# Changing the interface of a minibinder for a SEC-C motif-containing protein

The starting design was a 68-residue minibinder against a SEC-C motif-containing protein from Actinomycetes, possibly a single domain of it. All structures and outcomes described here were computed, and none was confirmed by experiment.

Target: MSQNTDNGLRCPCGTGETYGQCCGRFHAGSAAPTAEALMRSRYCAYALLARDPHRFGAYLHETWDPATRPALAELREPGPEWVRLQILGTTGGPFDDTATVEFVALYRDDDGARHRMHEHSRFRREGGPWLYIDGDVR

Starting design: MKKVEDMSDEEKAAYAKKFRKENSNKTFLEIARLILKQGFTIEQIIKLGFSGLGPYQPTLKRKLKKEQ

Computed backbone of the complex, before any changes:
């Protein structure tokens, strides 16, 4: 596997930890313990996608509900430059099998223009790791 | 059948979700292209038919814009 990602960089998800000590653990195979941790790790996969599209596209596909996910090849396609993530709130506790994460993310398009997306995302688990399902775009 | 321009946002969302389920053997781009040809705008497709894609949303939107 290509190691295009510096584990010592600041984690793109905004926790203040290094990538290797934060989302990099989940990209390396540890199961995310909460929907928020999964959501942050998926955001990081998008933010780092250009560095290793095969690895991060696969991560996005594997952590997405099979009933709602796009094809693997689509997830490997280039996206915009992700700038910042802000978690607004979460639901779901340690004994729940469903959860939500509400977030805002800033990105730049190909022309450098800044954009904001806002989604209230739904997550589930069913005897296994957390999966992203879909959400409400705000 | 009702024309897209005469549909409410709720009707458009229901149509797009049903269309997506009925075409689950196709990629999202292929599905979005088909819905676009039926009279939806790119914004309607992204907001109403494919809402909840997380940060994949701008990637799909960019690809649809390149095809116009």

The binder's loop from Gly52 to Pro55 hydrogen-bonded through its backbone to target Glu119, Tyr132 and Gly135. Binder Pro55, Tyr56 and Pro58 lay on an aromatic surface formed by target Tyr46, Trp64, Trp82 and Tyr107. Along the helix beginning at Tyr56, binder Arg62 and Lys63 formed salt bridges with target Asp110 and Glu77. Separately, the backbone of binder Phe28 and Leu29 held target Glu74.

## Phe28 to Leu and Pro55 to Thr

Binder Phe28 rested against target Arg69 and Pro70, and binder Pro55 against target Tyr46 and Trp82. Where both changes were made, predicted affinity slipped below that of the starting design.

Thr55 reached target Met117 and hydrogen-bonded to Glu119, but binder Gly52 and Gly54 lost backbone hydrogen bonds. The new bonds may not have repaid that loss, though Leu28 could also have contributed.

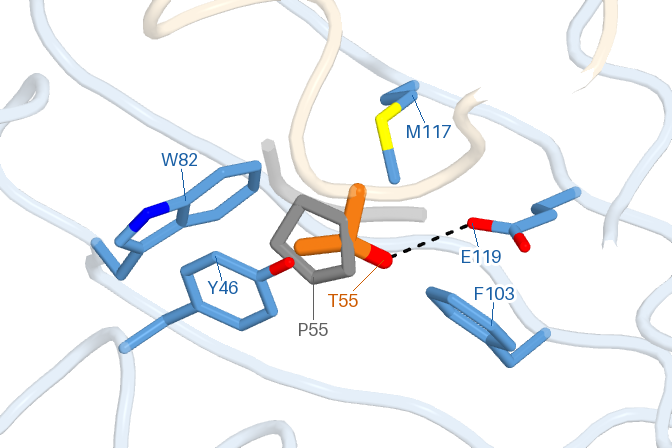
Pro55 to Thr, with the old side chain gray, the new one orange, and target residues including Tyr46, Trp82 and Glu119 blue. In every panel, a dashed line is a polar contact in that particular model; some don't hold up in repeat predictions, and the text doesn't count them.

## Arg20 to His and Leu53 to Phe

Binder Arg20 hydrogen-bonded to the backbone of target Thr68, while binder Leu53 touched target Trp64 and bonded through its backbone to Tyr132. The prediction was that this pair probably impaired binding severely.

His20 merely leaned on Thr68, and Phe53 traded the leucine's contacts for a backbone bond to target Glu119. Binder Tyr56 also lost its hydrogen bond to target Glu74, suggesting a wider disturbance.

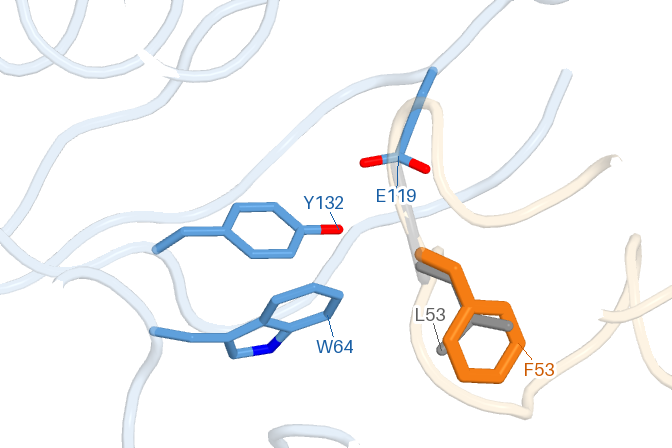
Leu53 to Phe beside target Trp64, Glu119 and Tyr132.

## Tyr56 to Leu and Arg62 to Tyr

Binder Tyr56 sat among target Tyr46, Trp64, Pro70, Glu74 and Leu75, and binder Arg62 paired with target Asp110. For predicted binding, these changes were very harmful.

The candidate could not be placed reliably on the target, so no contacts explain the result.

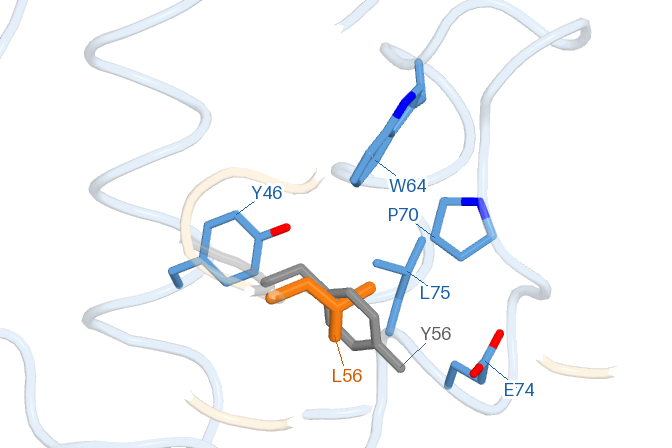
Tyr56 to Leu among target Tyr46, Trp64, Pro70, Glu74 and Leu75.

## Arg20 to Ala and Pro55 to Ala

These changes trimmed the binder side chains that met target Thr68, Tyr46 and Trp82. With both alanines in place, modelled affinity fell steeply.

No dependable binding arrangement emerged. Replacing proline can loosen a loop, but that remains a guess here.

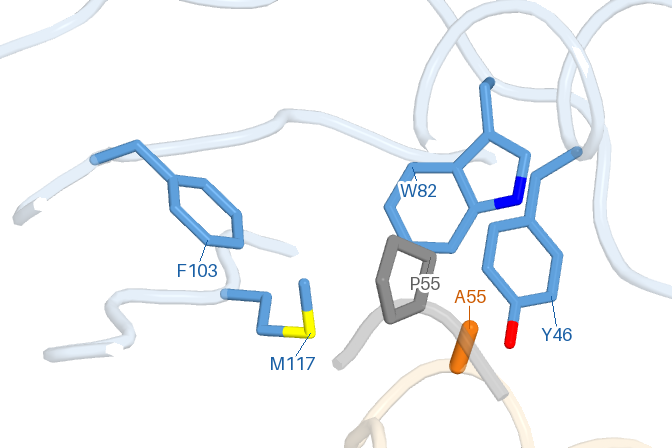
Pro55 to Ala near target Tyr46, Trp82, Phe103 and Met117.

## Phe28 to Leu and Gly54 to Lys

Binder Phe28 lay on target Arg69 and Pro70, and the backbone of binder Gly54 bonded to target Glu119 and Tyr132. Together, the changes probably weakened binding greatly, according to the prediction.

The binder's position became uncertain. A long lysine may not have fitted where the loop ran so close to the target.

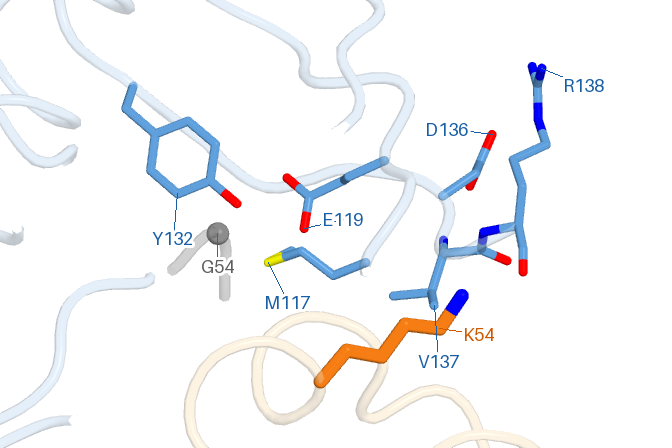
Gly54 to Lys, laid onto the earlier design's pose, near target Met117, Glu119, Tyr132 and Val137.

## Gln57 to Arg and Lys63 to Ala

Binder Gln57 grazed target Met117 and Val137, and binder Lys63 formed a salt bridge with target Glu77. For computed binding, this pair was strongly detrimental.

Alanine cannot keep that bridge, but without a trustworthy complex the cause stayed unresolved.

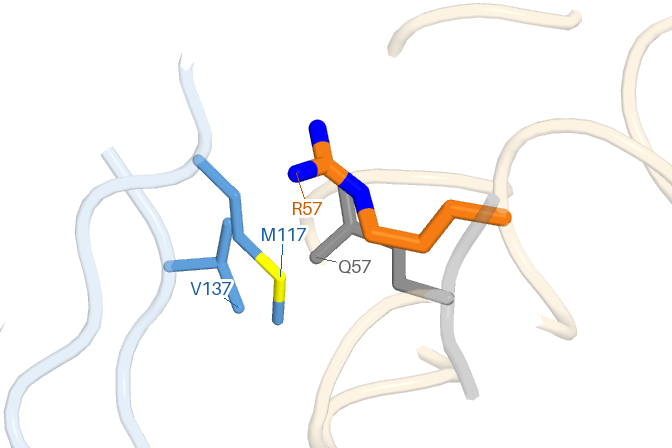
Gln57 to Arg beside target Met117 and Val137.

## Pro55 to Met

The binder's proline touched target Tyr46 and Trp82. Where it alone became methionine, predicted affinity climbed, and this candidate became the running best.

Met55 kept those partners and extended to target Tyr43 and Phe103, while binder Tyr56 gained a backbone bond to target Tyr46. A flexible, nonpolar chain suits an aromatic pocket, and filling it apparently outweighed the backbone bonds lost at binder Gly52 and Gly54.

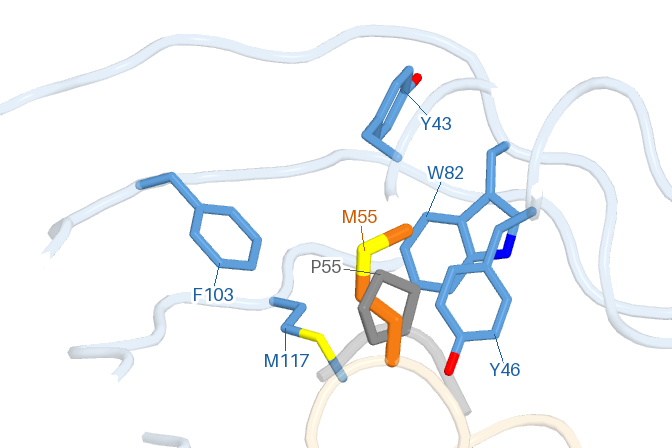
Pro55 to Met among target Tyr43, Tyr46, Trp82 and Phe103.

## Gly54 to Asn

Binder Gly54 now only brushed target Met117, Glu119, Tyr132 and Val137. Asparagine probably impaired binding badly, as modelled.

Yet Asn54 hydrogen-bonded to target Arg42 and, through its backbone, to Glu119 and Tyr132. These gains do not explain the outcome. The loop may need a backbone shape that glycine adopts most easily.

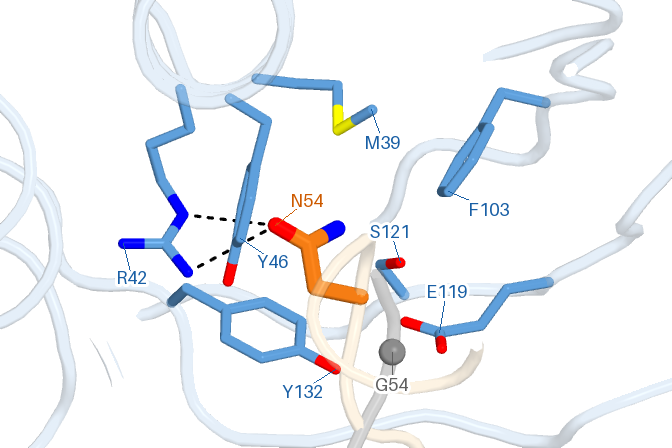
Gly54 to Asn near target Arg42, Glu119 and Tyr132.

## Tyr56 to Phe and Lys61 to Glu

Binder Tyr56 offered its hydroxyl to target Glu74, whereas binder Lys61 had no lasting partner on the target. For predicted binding, the pair was beneficial, and both changes joined Met55 in the running best.

Phe56 gave up the hydroxyl's bond but stayed against target Trp64, Pro70, Glu74 and Leu75. Glu61 only skimmed target Tyr107. The contacts offer no clear reason for the gain, and neither change can be credited alone.

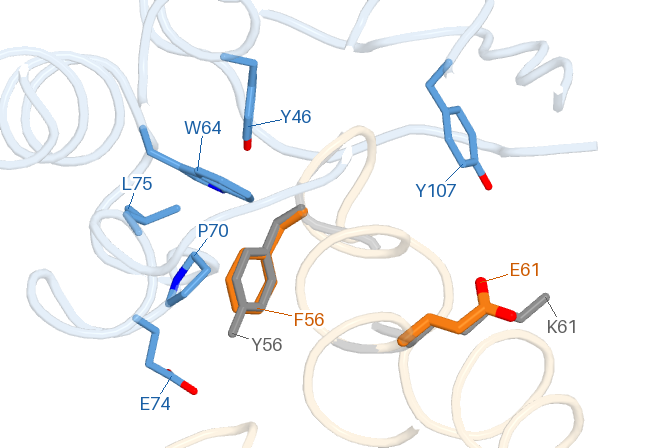
Tyr56 to Phe and Lys61 to Glu with target Trp64, Pro70, Glu74 and Tyr107.

## Arg62 to Trp

Binder Arg62 bonded to the backbone of target Pro78 and formed a salt bridge with Asp110. With tryptophan there, expected affinity slipped.

Trp62 spread over target Pro78 to Pro80 and Asp109, and hydrogen-bonded to Asp110. The neutral ring likely could not replace the charge pair, and binder Pro58 and Thr59 lost some packing too.

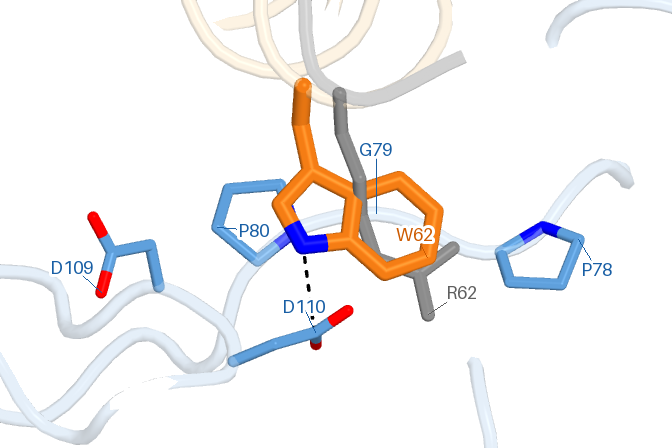
Arg62 to Trp beside target Pro78, Pro80, Asp109 and Asp110.

## Thr59 to Val

Binder Thr59 lay against target Glu77 and Gly79. Valine probably made no real difference to predicted binding and was not carried forward.

Val59 met the same residues. The two side chains are similar in shape, so the hydroxyl seems to have mattered little.

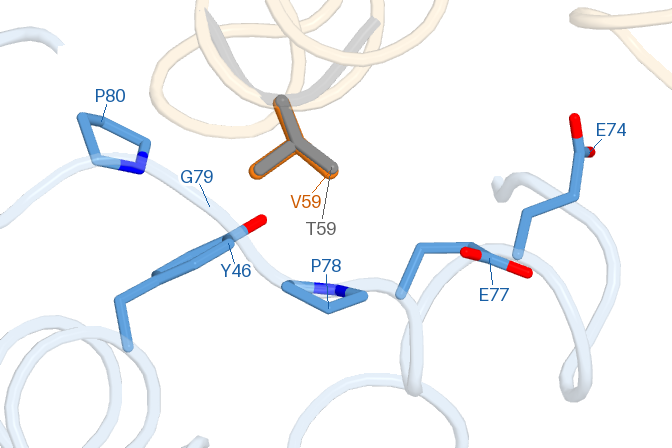
Thr59 to Val near target Glu77 and Gly79.

## Gly54 to Ala and Pro58 to Met

Binder Gly54 lay close to target Tyr132, and binder Pro58 nestled against target Pro80, Trp82, Tyr107 and Met117. For modelled binding, these changes were very damaging.

Ala54 pressed on Tyr132 and Met58 kept most of proline's partners, while binder Met55 exchanged target Phe103 for Met117. Even a methyl group may have shifted the loop, although Met58 could share the blame.

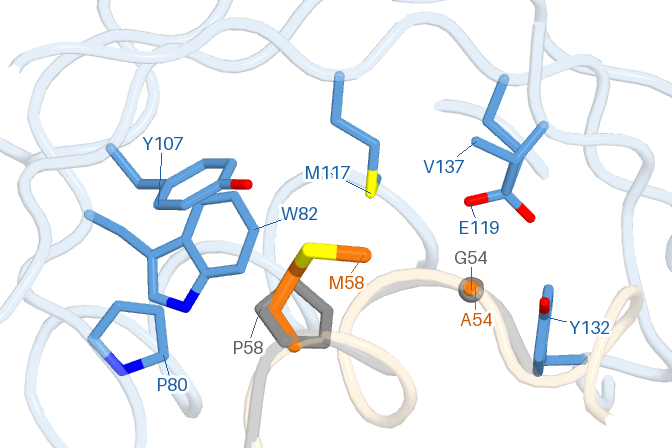
Pro58 to Met and Gly54 to Ala with target Pro80, Trp82, Tyr107 and Tyr132.

## Gly54 to Val

This change put a branched side chain where binder Gly54 lightly touched target Glu119 and Tyr132. Where it was made, computed affinity dropped sharply.

Val54 settled against both residues, but binder Phe56 lost its backbone bond to target Tyr46, and binder Lys66 its salt bridge with target Asp110. Accommodating a side chain here plausibly disturbed the following helix.

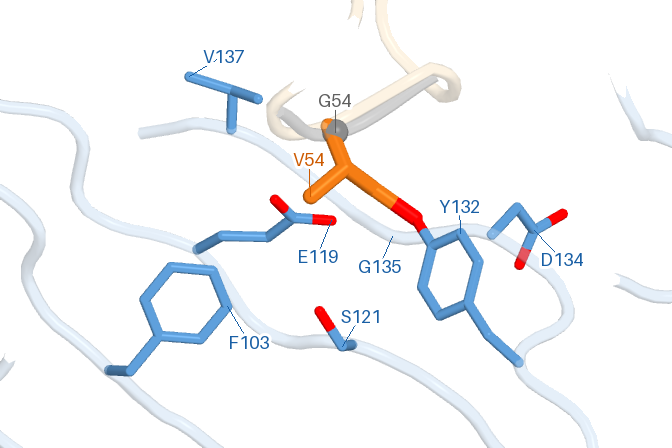
Gly54 to Val near target Glu119, Tyr132 and Val137.

## Met55 to Phe and Arg62 to Asn

Binder Met55 occupied the aromatic pocket, and binder Arg62 held target Pro78, Gly79 and Asp110. By prediction, the pair probably impaired binding.

Phe55 kept the pocket contacts and added target Met39, whereas Asn62 made only a hydrogen bond to Asp110. The missing salt bridge is a plausible cause, leaving phenylalanine's own effect unknown.

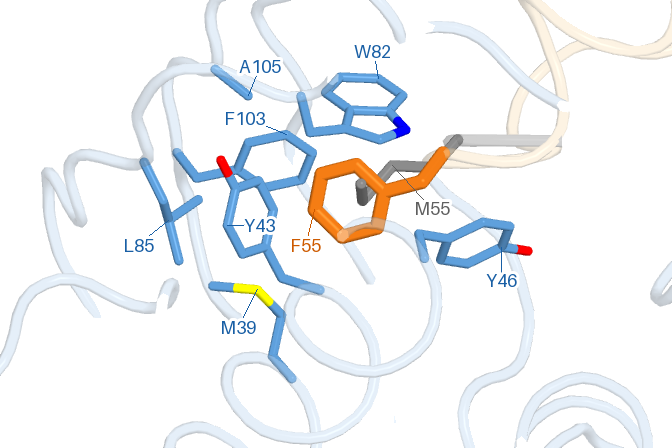
Met55 to Phe among target Met39, Tyr43, Tyr46, Trp82 and Phe103.

## Leu29 to Val and Phe56 to Tyr

Binder Leu29 met target Glu74 through its backbone, and binder Phe56 lay against the same residue. For predicted binding, these changes were essentially inconsequential, and neither was kept.

Val29 added packing against Glu74, and Tyr56 restored the hydroxyl's bond to it. Unless the effects cancelled, either ring suited this site, hinting that Glu61 had contributed to the earlier gain.

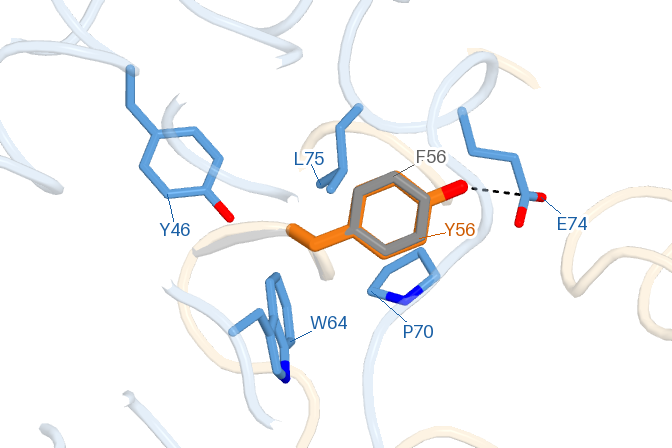
Phe56 to Tyr among target Tyr46, Trp64, Pro70, Glu74 and Leu75.

## Leu29 to Met and Arg62 to Lys

Binder Leu29 bonded to target Glu74, and binder Arg62 linked target Pro78 and Asp110. Where both were replaced, modelled affinity declined.

Met29 kept the backbone bond. Lys62 kept the salt bridge but bonded to target Gly79 instead of Pro78, and binder Phe56 lost its bond to target Tyr46. Charge alone may not substitute for arginine's broad, flat tip, though lysine was not tested separately.

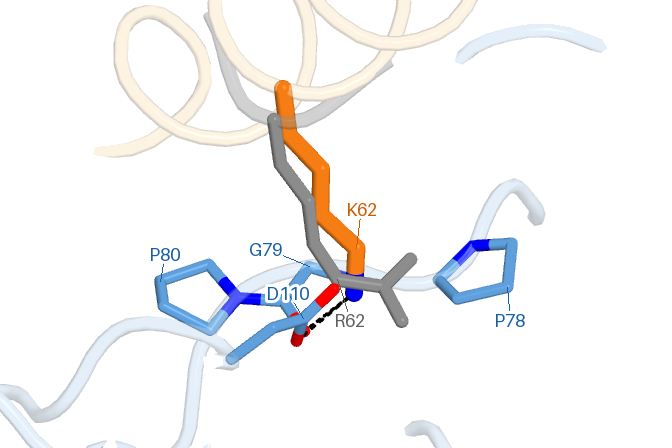
Arg62 to Lys beside target Pro78, Gly79 and Asp110.

## Phe56 to Leu

Binder Phe56 contacted target Tyr46, Trp64, Pro70, Glu74 and Leu75. Leucine probably weakened binding, as computed.

Leu56 retained only Pro70 and Leu75. It was still hydrophobic, but apparently too small to span the site to Trp64.

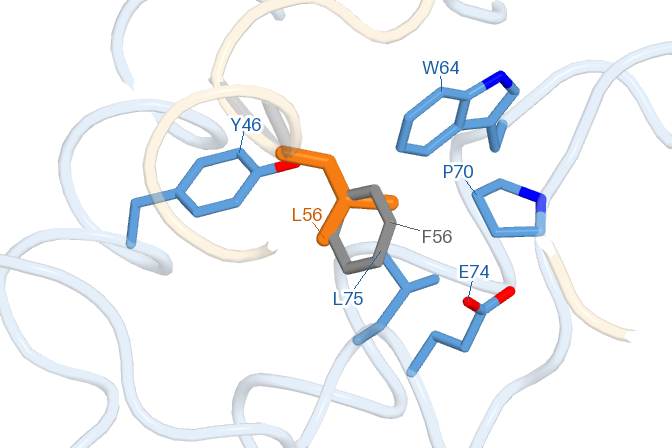
Phe56 to Leu near target Trp64, Pro70 and Leu75.

## Asn25 to Gly and Gly52 to Asp

Binder Asn25 made no consistent target contact, and binder Gly52 grazed target Tyr132, Asp134 and Gly135. For predicted binding, the pair was beneficial, and both entered the running best.

Neither new residue gained a partner. However, binder Ser51 formed a backbone-to-backbone hydrogen bond with target Val137, and binder Met55 reached target Met117. The benefit may have come indirectly from loop shape, through either change or both.

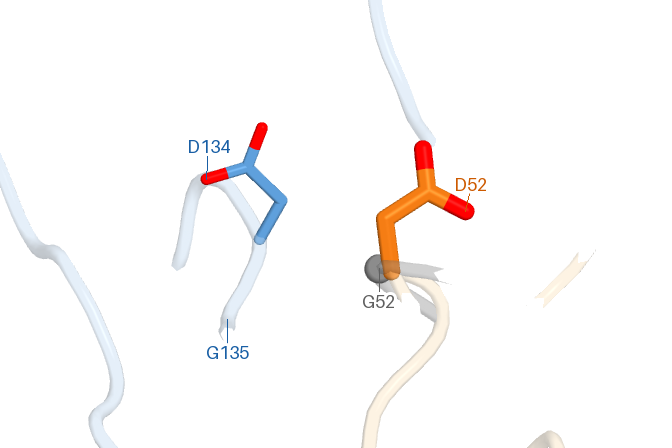
Gly52 to Asp beside target Asp134 and Gly135.

## Phe56 to Arg

Binder Phe56 filled the largely nonpolar site bordered by target Glu74. With arginine there, predicted affinity plunged.

Arg56 formed a salt bridge with Glu74 but no longer met target Leu75, and binder Leu29 lost its backbone bond to Glu74. Partly burying a charge likely cost more than the bridge returned.

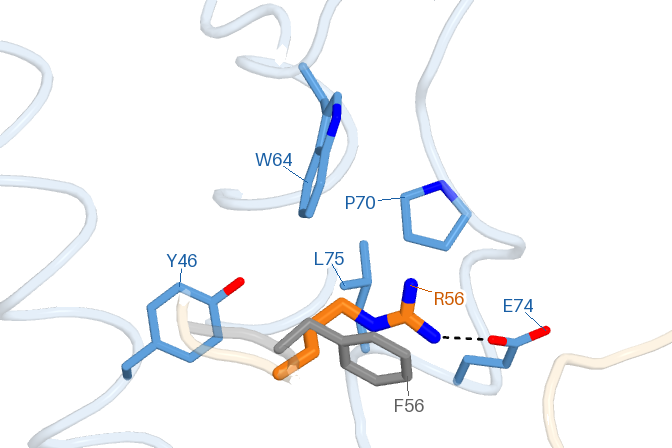
Phe56 to Arg among target Tyr46, Trp64, Pro70, Glu74 and Leu75.

## The resulting design

The best design overall carried Asn25 to Gly, Gly52 to Asp, Pro55 to Met, Tyr56 to Phe and Lys61 to Glu. It was predicted to bind far better than the starting design, and its interface was modelled with confidence.

Final design: MKKVEDMSDEEKAAYAKKFRKENSGKTFLEIARLILKQGFTIEQIIKLGFSDLGMFQPTLERKLKKEQ

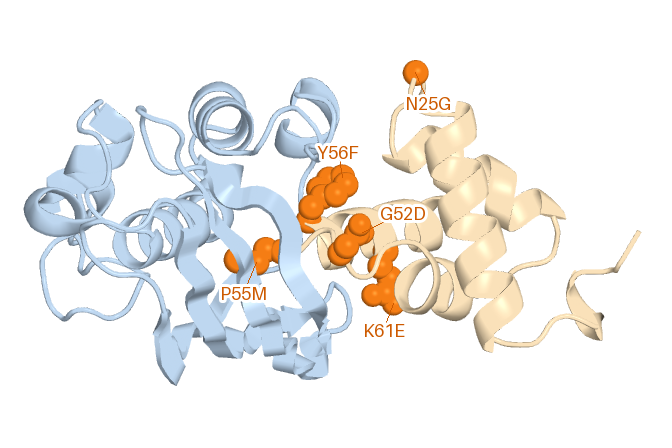
The whole final complex, with the target pale blue, the binder pale orange and the side chains that differ from the start as orange spheres.

## What this target wants from a binder

The predictions favor a hydrophobic center at binder positions 55 and 56. Position 55 suits a long nonpolar side chain such as methionine, reaching target Tyr43 and Phe103 beyond Tyr46 and Trp82. Position 56 suits phenylalanine, or probably tyrosine, against target Trp64, Pro70 and Leu75.

Around that center, they favor glycine at binder position 54 and arginine at 62, which engages both target Asp110 and the Pro78 backbone. The best design also kept binder Pro58 on target Trp82 and Tyr107, binder Lys63 and Lys66 paired with target Glu77 and Asp110, and backbone bonds from binder positions 28 and 29 to target Glu74. Binder position 59 accepted threonine or valine, while Gly25, Asp52 and Glu61 have support only from paired changes.

The predictions argue against adding a side chain at binder position 54, placing leucine or arginine at 56, or giving up Arg62. They also counsel against trusting a new polar contact by itself, since several candidates gained one and still lost predicted affinity.